Designing a minibinder against ImpM

The binder covers a surface of ImpM, a type VI secretion system protein from Caballeronia, where hydrophobic side chains from helices, strands and loops lie among charged residues. All structures and binding outcomes here are predicted by computation, and none is measured.

Target sequence: MGYYGKVRTHGDFVTRGFSPAFVARWDDWLQRGMVAARGRLGDAWLSHYLVMPVWCFALGAGVVDEHAYAGVLSPGLDAVGRYFPFAIAARIDDGAVPSRAWYGAAADLALSTLRGEFALAGFDARIEQFACDPVEGDRAKPRYAAQWWRLDASQRLSCDRLDSELFARLLVETDSVG

Starting binder, 66 residues: MIDIAEVVALFQEESIDNPKLYKEVAKKFREYLEKNGNVDDITDPDKKQKLFEELYDAILEVVKKQ

The predicted pose of the binder on its target:
Amino acid sequence: MGYYGKVRTHGDFVTRGFSPAFVARWDDWLQRGMVAARGRLGDAWLSHYLVMPVWCFALGAGVVDEHAYAGVLSPGLDAVGRYFPFAIAARIDDGAVPSRAWYGAAADLALSTLRGEFALAGFDARIEQFACDPVEGDRAKPRYAAQWWRLDASQRLSCDRLDSELFARLLVETDSVG
Amino acid sequence: MIDIAEVVALFQEESIDNPKLYKEVAKKFREYLEKNGNVDDITDPDKKQKLFEELYDAILEVVKKQ
């Protein structure tokens, strides 16, 4: 289990449990994604960012690095009011997607970073004890290398790579719930 | 003392498993932000705080109505 992003208690990015190469690629994707979102949405970008739903994801080997990942992406901000998404993820065997209950618990952890009582030291202890559900048996690889969905199953997005347009799409899908 | 992080936390916690509530609250939240201008351009801390309190209360009002 690892995390990367901005939390309300710190003035700079926080990270744990990812390689430097993962962090660099993840950060580059989201930095470019935030620029694309601002360009697409203009003055409305923040109103869309702040209501971005928690997105669950499953990323196949080769999407970020040689490993596969399962996790959640949530809106984040730092102690000085700068916005950047917060992610929690675990390495998985390729195609071994965790249970819905695992994703629910991961989402609860991610959202706890926004609460007034949030403290990073206590959060790190929870992350260390947070186990990925074992997914036994073979799984057919999805047609797309990356899957994104909401916990309520109202939306699903599929893609082969993390480009800047993907993040902008994650922000603008608010009207398709229903 | 409500900051924007607590507004977002309330919204996400109330909406995470309820797509109809999510849609209604997200629309109201977006309309409030757009009506009040770009939040990044608000330099008066008292005006910014009042906006956050209004957003928080608006979310609670929608949740209460279900």

Each candidate is made from, and compared with, the best design so far.

Candidate 1. With V8I and A9V in the binder's first helix, predicted affinity falls. Ile8 keeps valine's contacts with target Leu50, Pro75 and Leu114, while Val9 adds target Arg115 to alanine's contact with Leu114. Binder Glu6 loses its salt bridge to target Arg8, so the extra bulk may shift the helix.

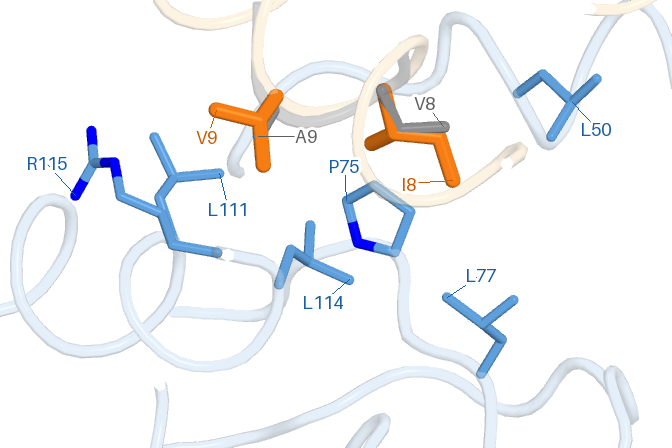
V8I and A9V near target Leu50, Pro75, Leu114 and Arg115, with old side chains gray, new ones orange and target residues blue. Dashes in these pictures mark polar contacts in a single prediction; a bond that most other predictions lack is treated as absent in the text.

Candidate 2. N38D leaves predicted affinity about level. This loop position only grazes the target, at Asp43 before and at Trp45 and Leu46 after, so its charge probably matters little. The mutation is dropped.

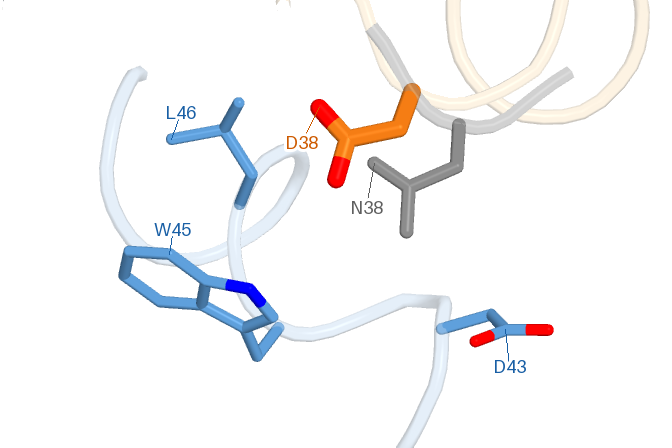
N38D near target Asp43, Trp45 and Leu46.

Candidate 3. I4L and L21I bring a predicted gain, and both are carried forward. In the first helix, Ile4 touches only target Leu50, whereas Leu4, branching farther from the backbone, also reaches Leu77 and Tyr83. Binder position 21 has no lasting target contact either way. Better hydrophobic filling at position 4 is a plausible cause, though the mutations are not tested separately.

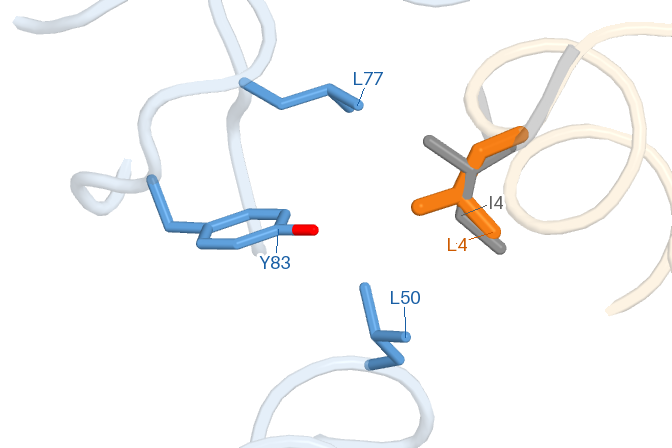
I4L beside target Leu50, Leu77 and Tyr83.

Candidate 4. Y22S and R30H, in the second helix, lower predicted affinity. Tyr22 hydrogen-bonds to target Thr174 and the Val51 backbone and lies against Pro53 and Arg150; little serine scarcely reaches the surface. Shorter and mostly neutral, His30 loses arginine's salt bridge to target Asp175. Either loss could be responsible.

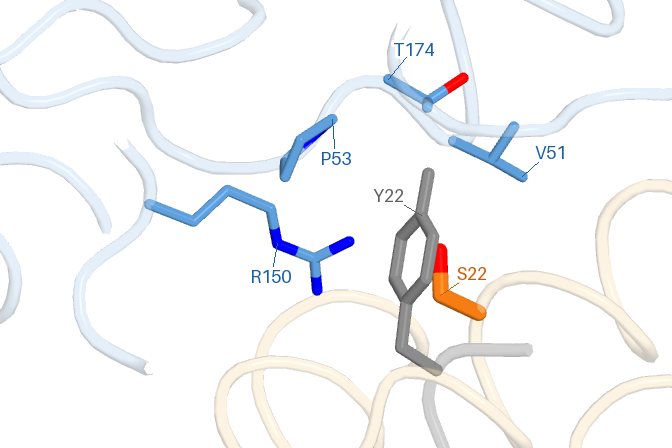
Y22S beside target Val51, Pro53, Arg150 and Thr174.

Candidate 5. The design with L4I and Q49E is inferior by the score. Ile4 retains target Leu50 but gives up Leu77 and Tyr83, and binder Asp40 loses a hydrogen bond to that tyrosine. Position 49, in the third helix, stays off the interface. This again suggests that leucine fits position 4 better, though the added charge could contribute.

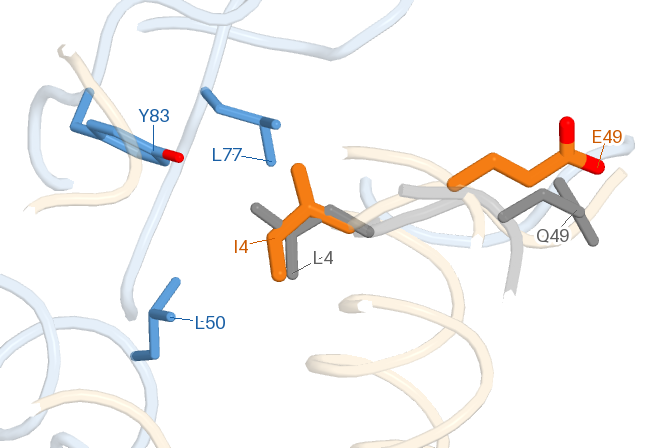
L4I and Q49E, with target Leu50, Leu77 and Tyr83.

Candidate 6. Predicted affinity decreases with Q12Y and K23R. Tyr12 preserves glutamine's hydrogen bond to the target Met52 backbone and adds packing against Met52 and Val54. However, Arg23 loses lysine's contact with target Val177, and binder Asp17 loses its salt bridge to target Arg100. The ring's extra contacts do not ensure a better fit overall.

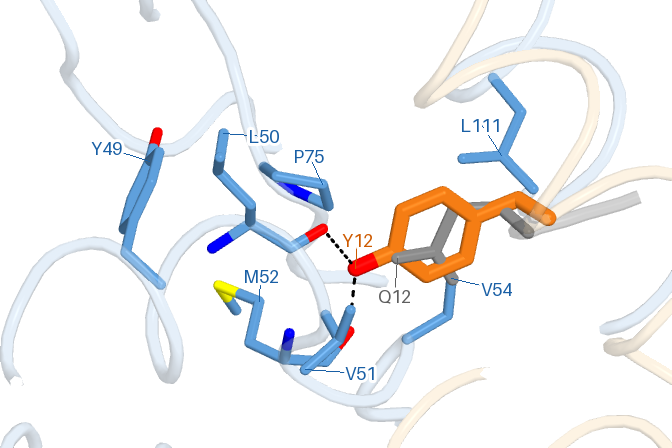
Q12Y near target Met52, Val54, Pro75 and Leu111.

Candidate 7. I16A gives a predicted loss. From the loop after the first helix, Ile16 rests against target Val54 and Leu151, while alanine merely brushes Asp152. This lone mutation suggests that the patch needs a sizeable hydrophobic side chain to cover it.

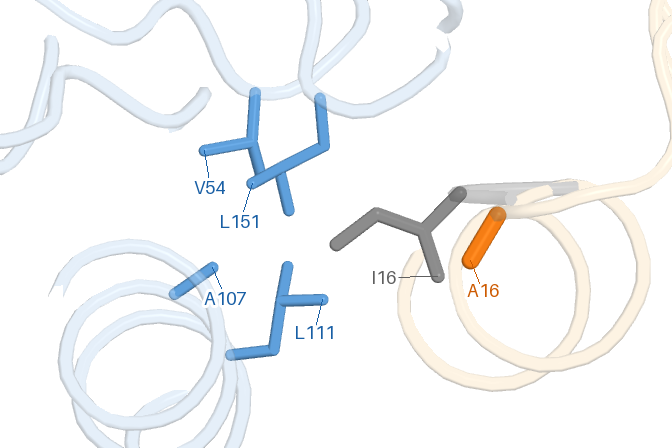
I16A beside target Val54 and Leu151.

Candidate 8. Predicted affinity holds steady with K23E, which is not kept. Lys23, in the second helix, leans on target Val177; glutamate only skims Val177 and Gly178. Neither that contact nor the positive charge seems important.

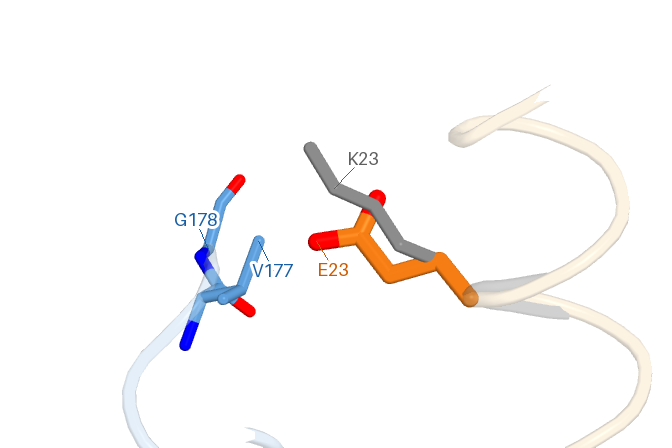
K23E near target Val177 and Gly178.

Candidate 9. L33H and N38D make no clear difference to predicted affinity and are set aside. His33 keeps leucine's contact with target Ser47 and adds a hydrogen bond to the Asp43 backbone, while position 38 remains marginal. Binder Ala5 loses contact with target Arg8, and binder Glu6 nears the like-charged target Glu117, perhaps offsetting the new bond.

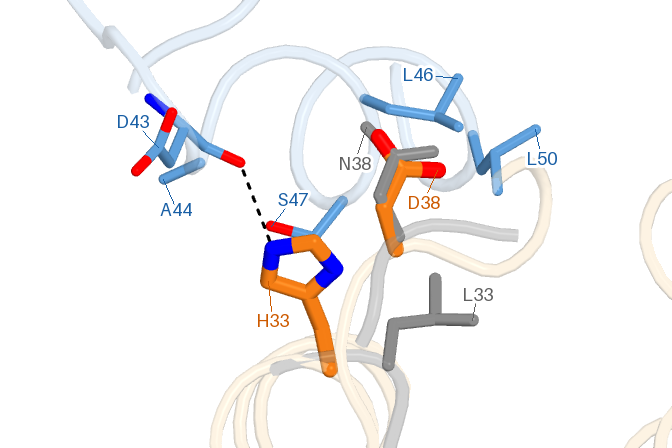
L33H and N38D near target Asp43, Leu46 and Ser47.

Candidate 10. Q12N is about even by the score, so glutamine stays. The shorter Asn12 keeps the hydrogen bond to the target Met52 backbone and adds one to the Val54 backbone, but loses contact with Pro75. Either amide appears able to satisfy this exposed stretch of backbone.

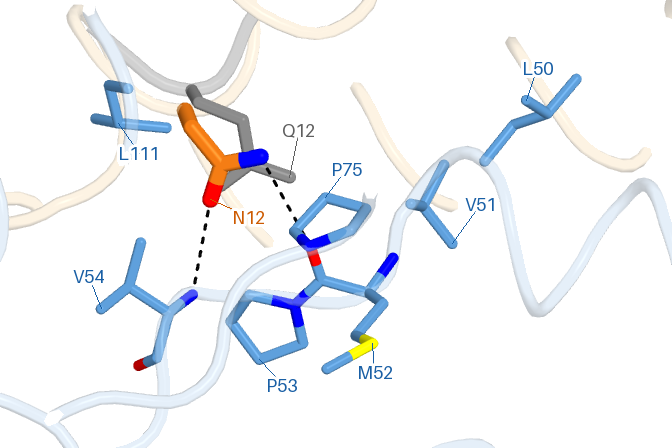
Q12N near target Met52, Val54 and Pro75.

Candidate 11. With L33W, predicted affinity is essentially unchanged, and leucine stays. Tryptophan extends the contact from target Ser47 to Leu46 and Leu50. This part of the second helix evidently has room for bulk but gains little from it.

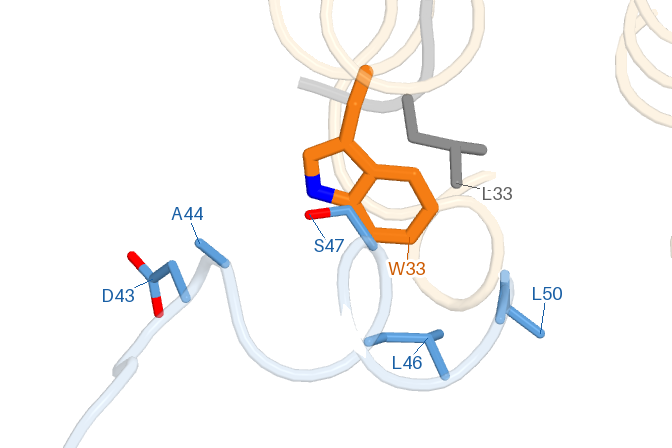
L33W beside target Leu46, Ser47 and Leu50.

Candidate 12. F29L raises predicted affinity and is carried forward. Phe29, in the second helix, touches target Leu50 and Val51, and leucine keeps only Val51. Binder Glu34, however, now meets target Ser47 and hydrogen-bonds to it. The smaller side chain may let the helix settle more favorably.

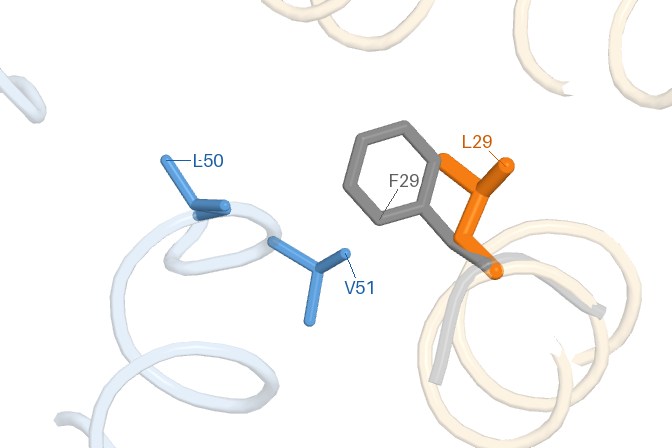
F29L beside target Leu50 and Val51.

Candidate 13. E6Q has little effect on predicted affinity and is not retained. In this background Glu6 only grazes target Arg8, Leu114 and Gly116, and glutamine is similarly peripheral, so removing the charge probably costs little.

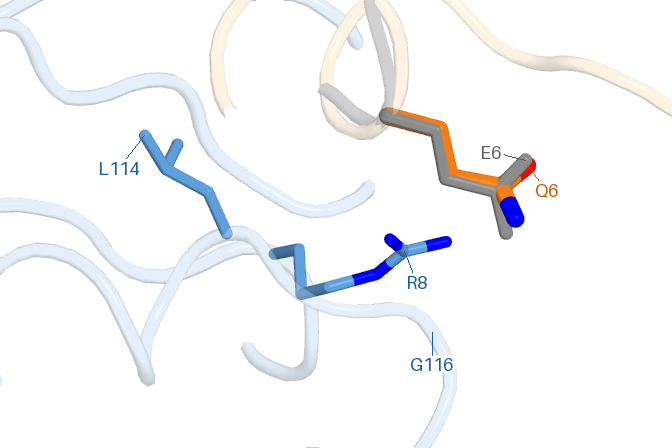
E6Q near target Arg8, Leu114 and Gly116.

Candidate 14. Predicted affinity rises with D17Y and Y56R, and both are carried forward. Loop residue Asp17 forms a salt bridge with target Arg100; tyrosine instead lies against Arg100 and Leu151. An aromatic ring can suit both arginine and leucine, and may be worth more than an exposed ion pair. Position 56, in the third helix, makes no lasting target contact but could contribute indirectly.

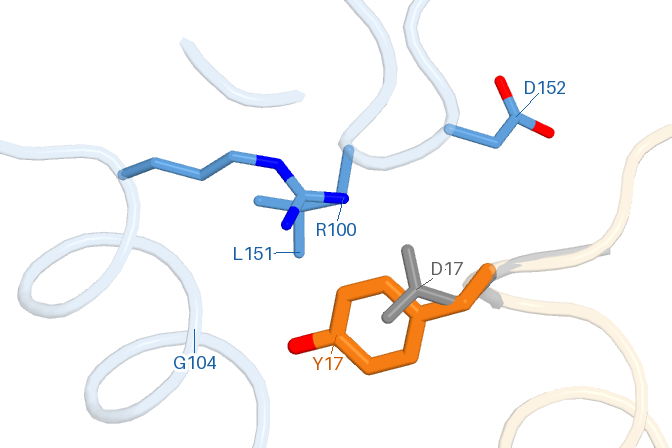
D17Y beside target Arg100 and Leu151.

Candidate 15. E6T and V8I leave predicted affinity much the same, and neither is kept. Glu6 now has its salt bridge to target Arg8, which threonine replaces with a hydrogen bond. Ile8, like valine, touches target Leu114. Its tolerance here hints that A9V troubled the first candidate, although the backgrounds differ.

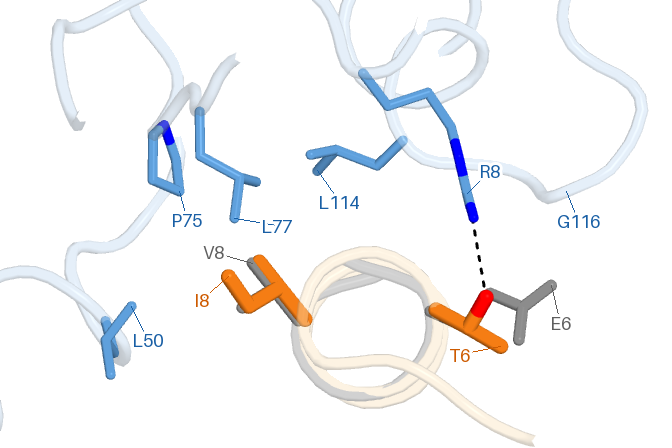
E6T and V8I near target Arg8 and Leu114.

Candidate 16. V8T and Y22V cause a large predicted loss. Thr8 still meets target Leu114 but brings a hydroxyl to a hydrophobic surface. Val22 loses tyrosine's hydrogen bond to the target Val51 backbone and its packing with Pro53, Arg150 and Thr174. Binder Ala5 and Tyr17 also lose target Leu114 and Leu151, respectively. Removing the tyrosine probably matters, though V8T may share the blame.

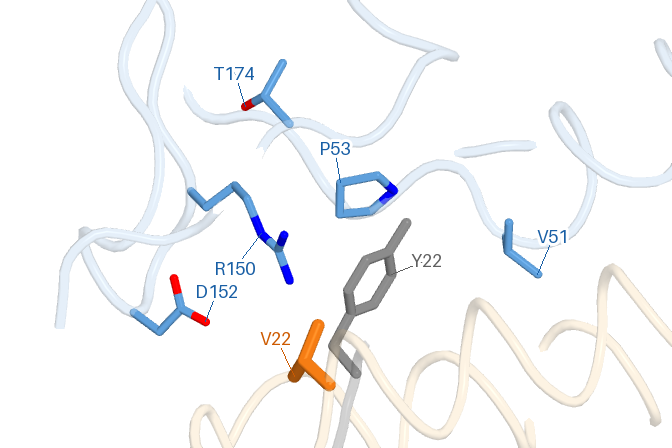
Y22V near target Val51, Pro53, Arg150 and Thr174.

The best design overall is candidate 14, carrying I4L, D17Y, L21I, F29L and Y56R. Its predicted affinity is far higher than that of the starting binder, and its interface is modelled with confidence.

Final binder: MIDLAEVVALFQEESIYNPKIYKEVAKKLREYLEKNGNVDDITDPDKKQKLFEELRDAILEVVKKQ

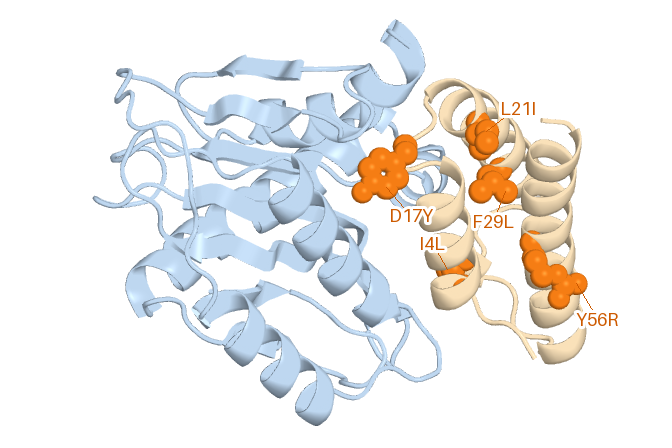
The final complex, with the target pale blue, the binder pale orange and side chains that differ from the start as orange spheres.

The predictions favor a binder that covers the target's hydrophobic patches with well-fitted side chains. Binder Leu4 spans target Leu50, Leu77 and Tyr83, while small nonpolar residues at binder positions 5, 8 and 9 meet target Leu114. Binder Ile16 and Tyr17 cover target Val54, Arg100 and Leu151, and leucine is preferred to phenylalanine at binder position 29, against target Val51.

The favored polar contacts come from an amide at binder position 12 and from Tyr22, which bond to the target backbone at Met52 and Val51, and from binder Arg30, which pairs with target Asp175. Binder positions 6, 23, 33 and 38 tolerate some variation. The predictions argue against shrinking binder Ile16 and, less directly because those mutations come in pairs, against replacing Leu4, Tyr22 or Arg30 or adding bulk at positions 9 and 12.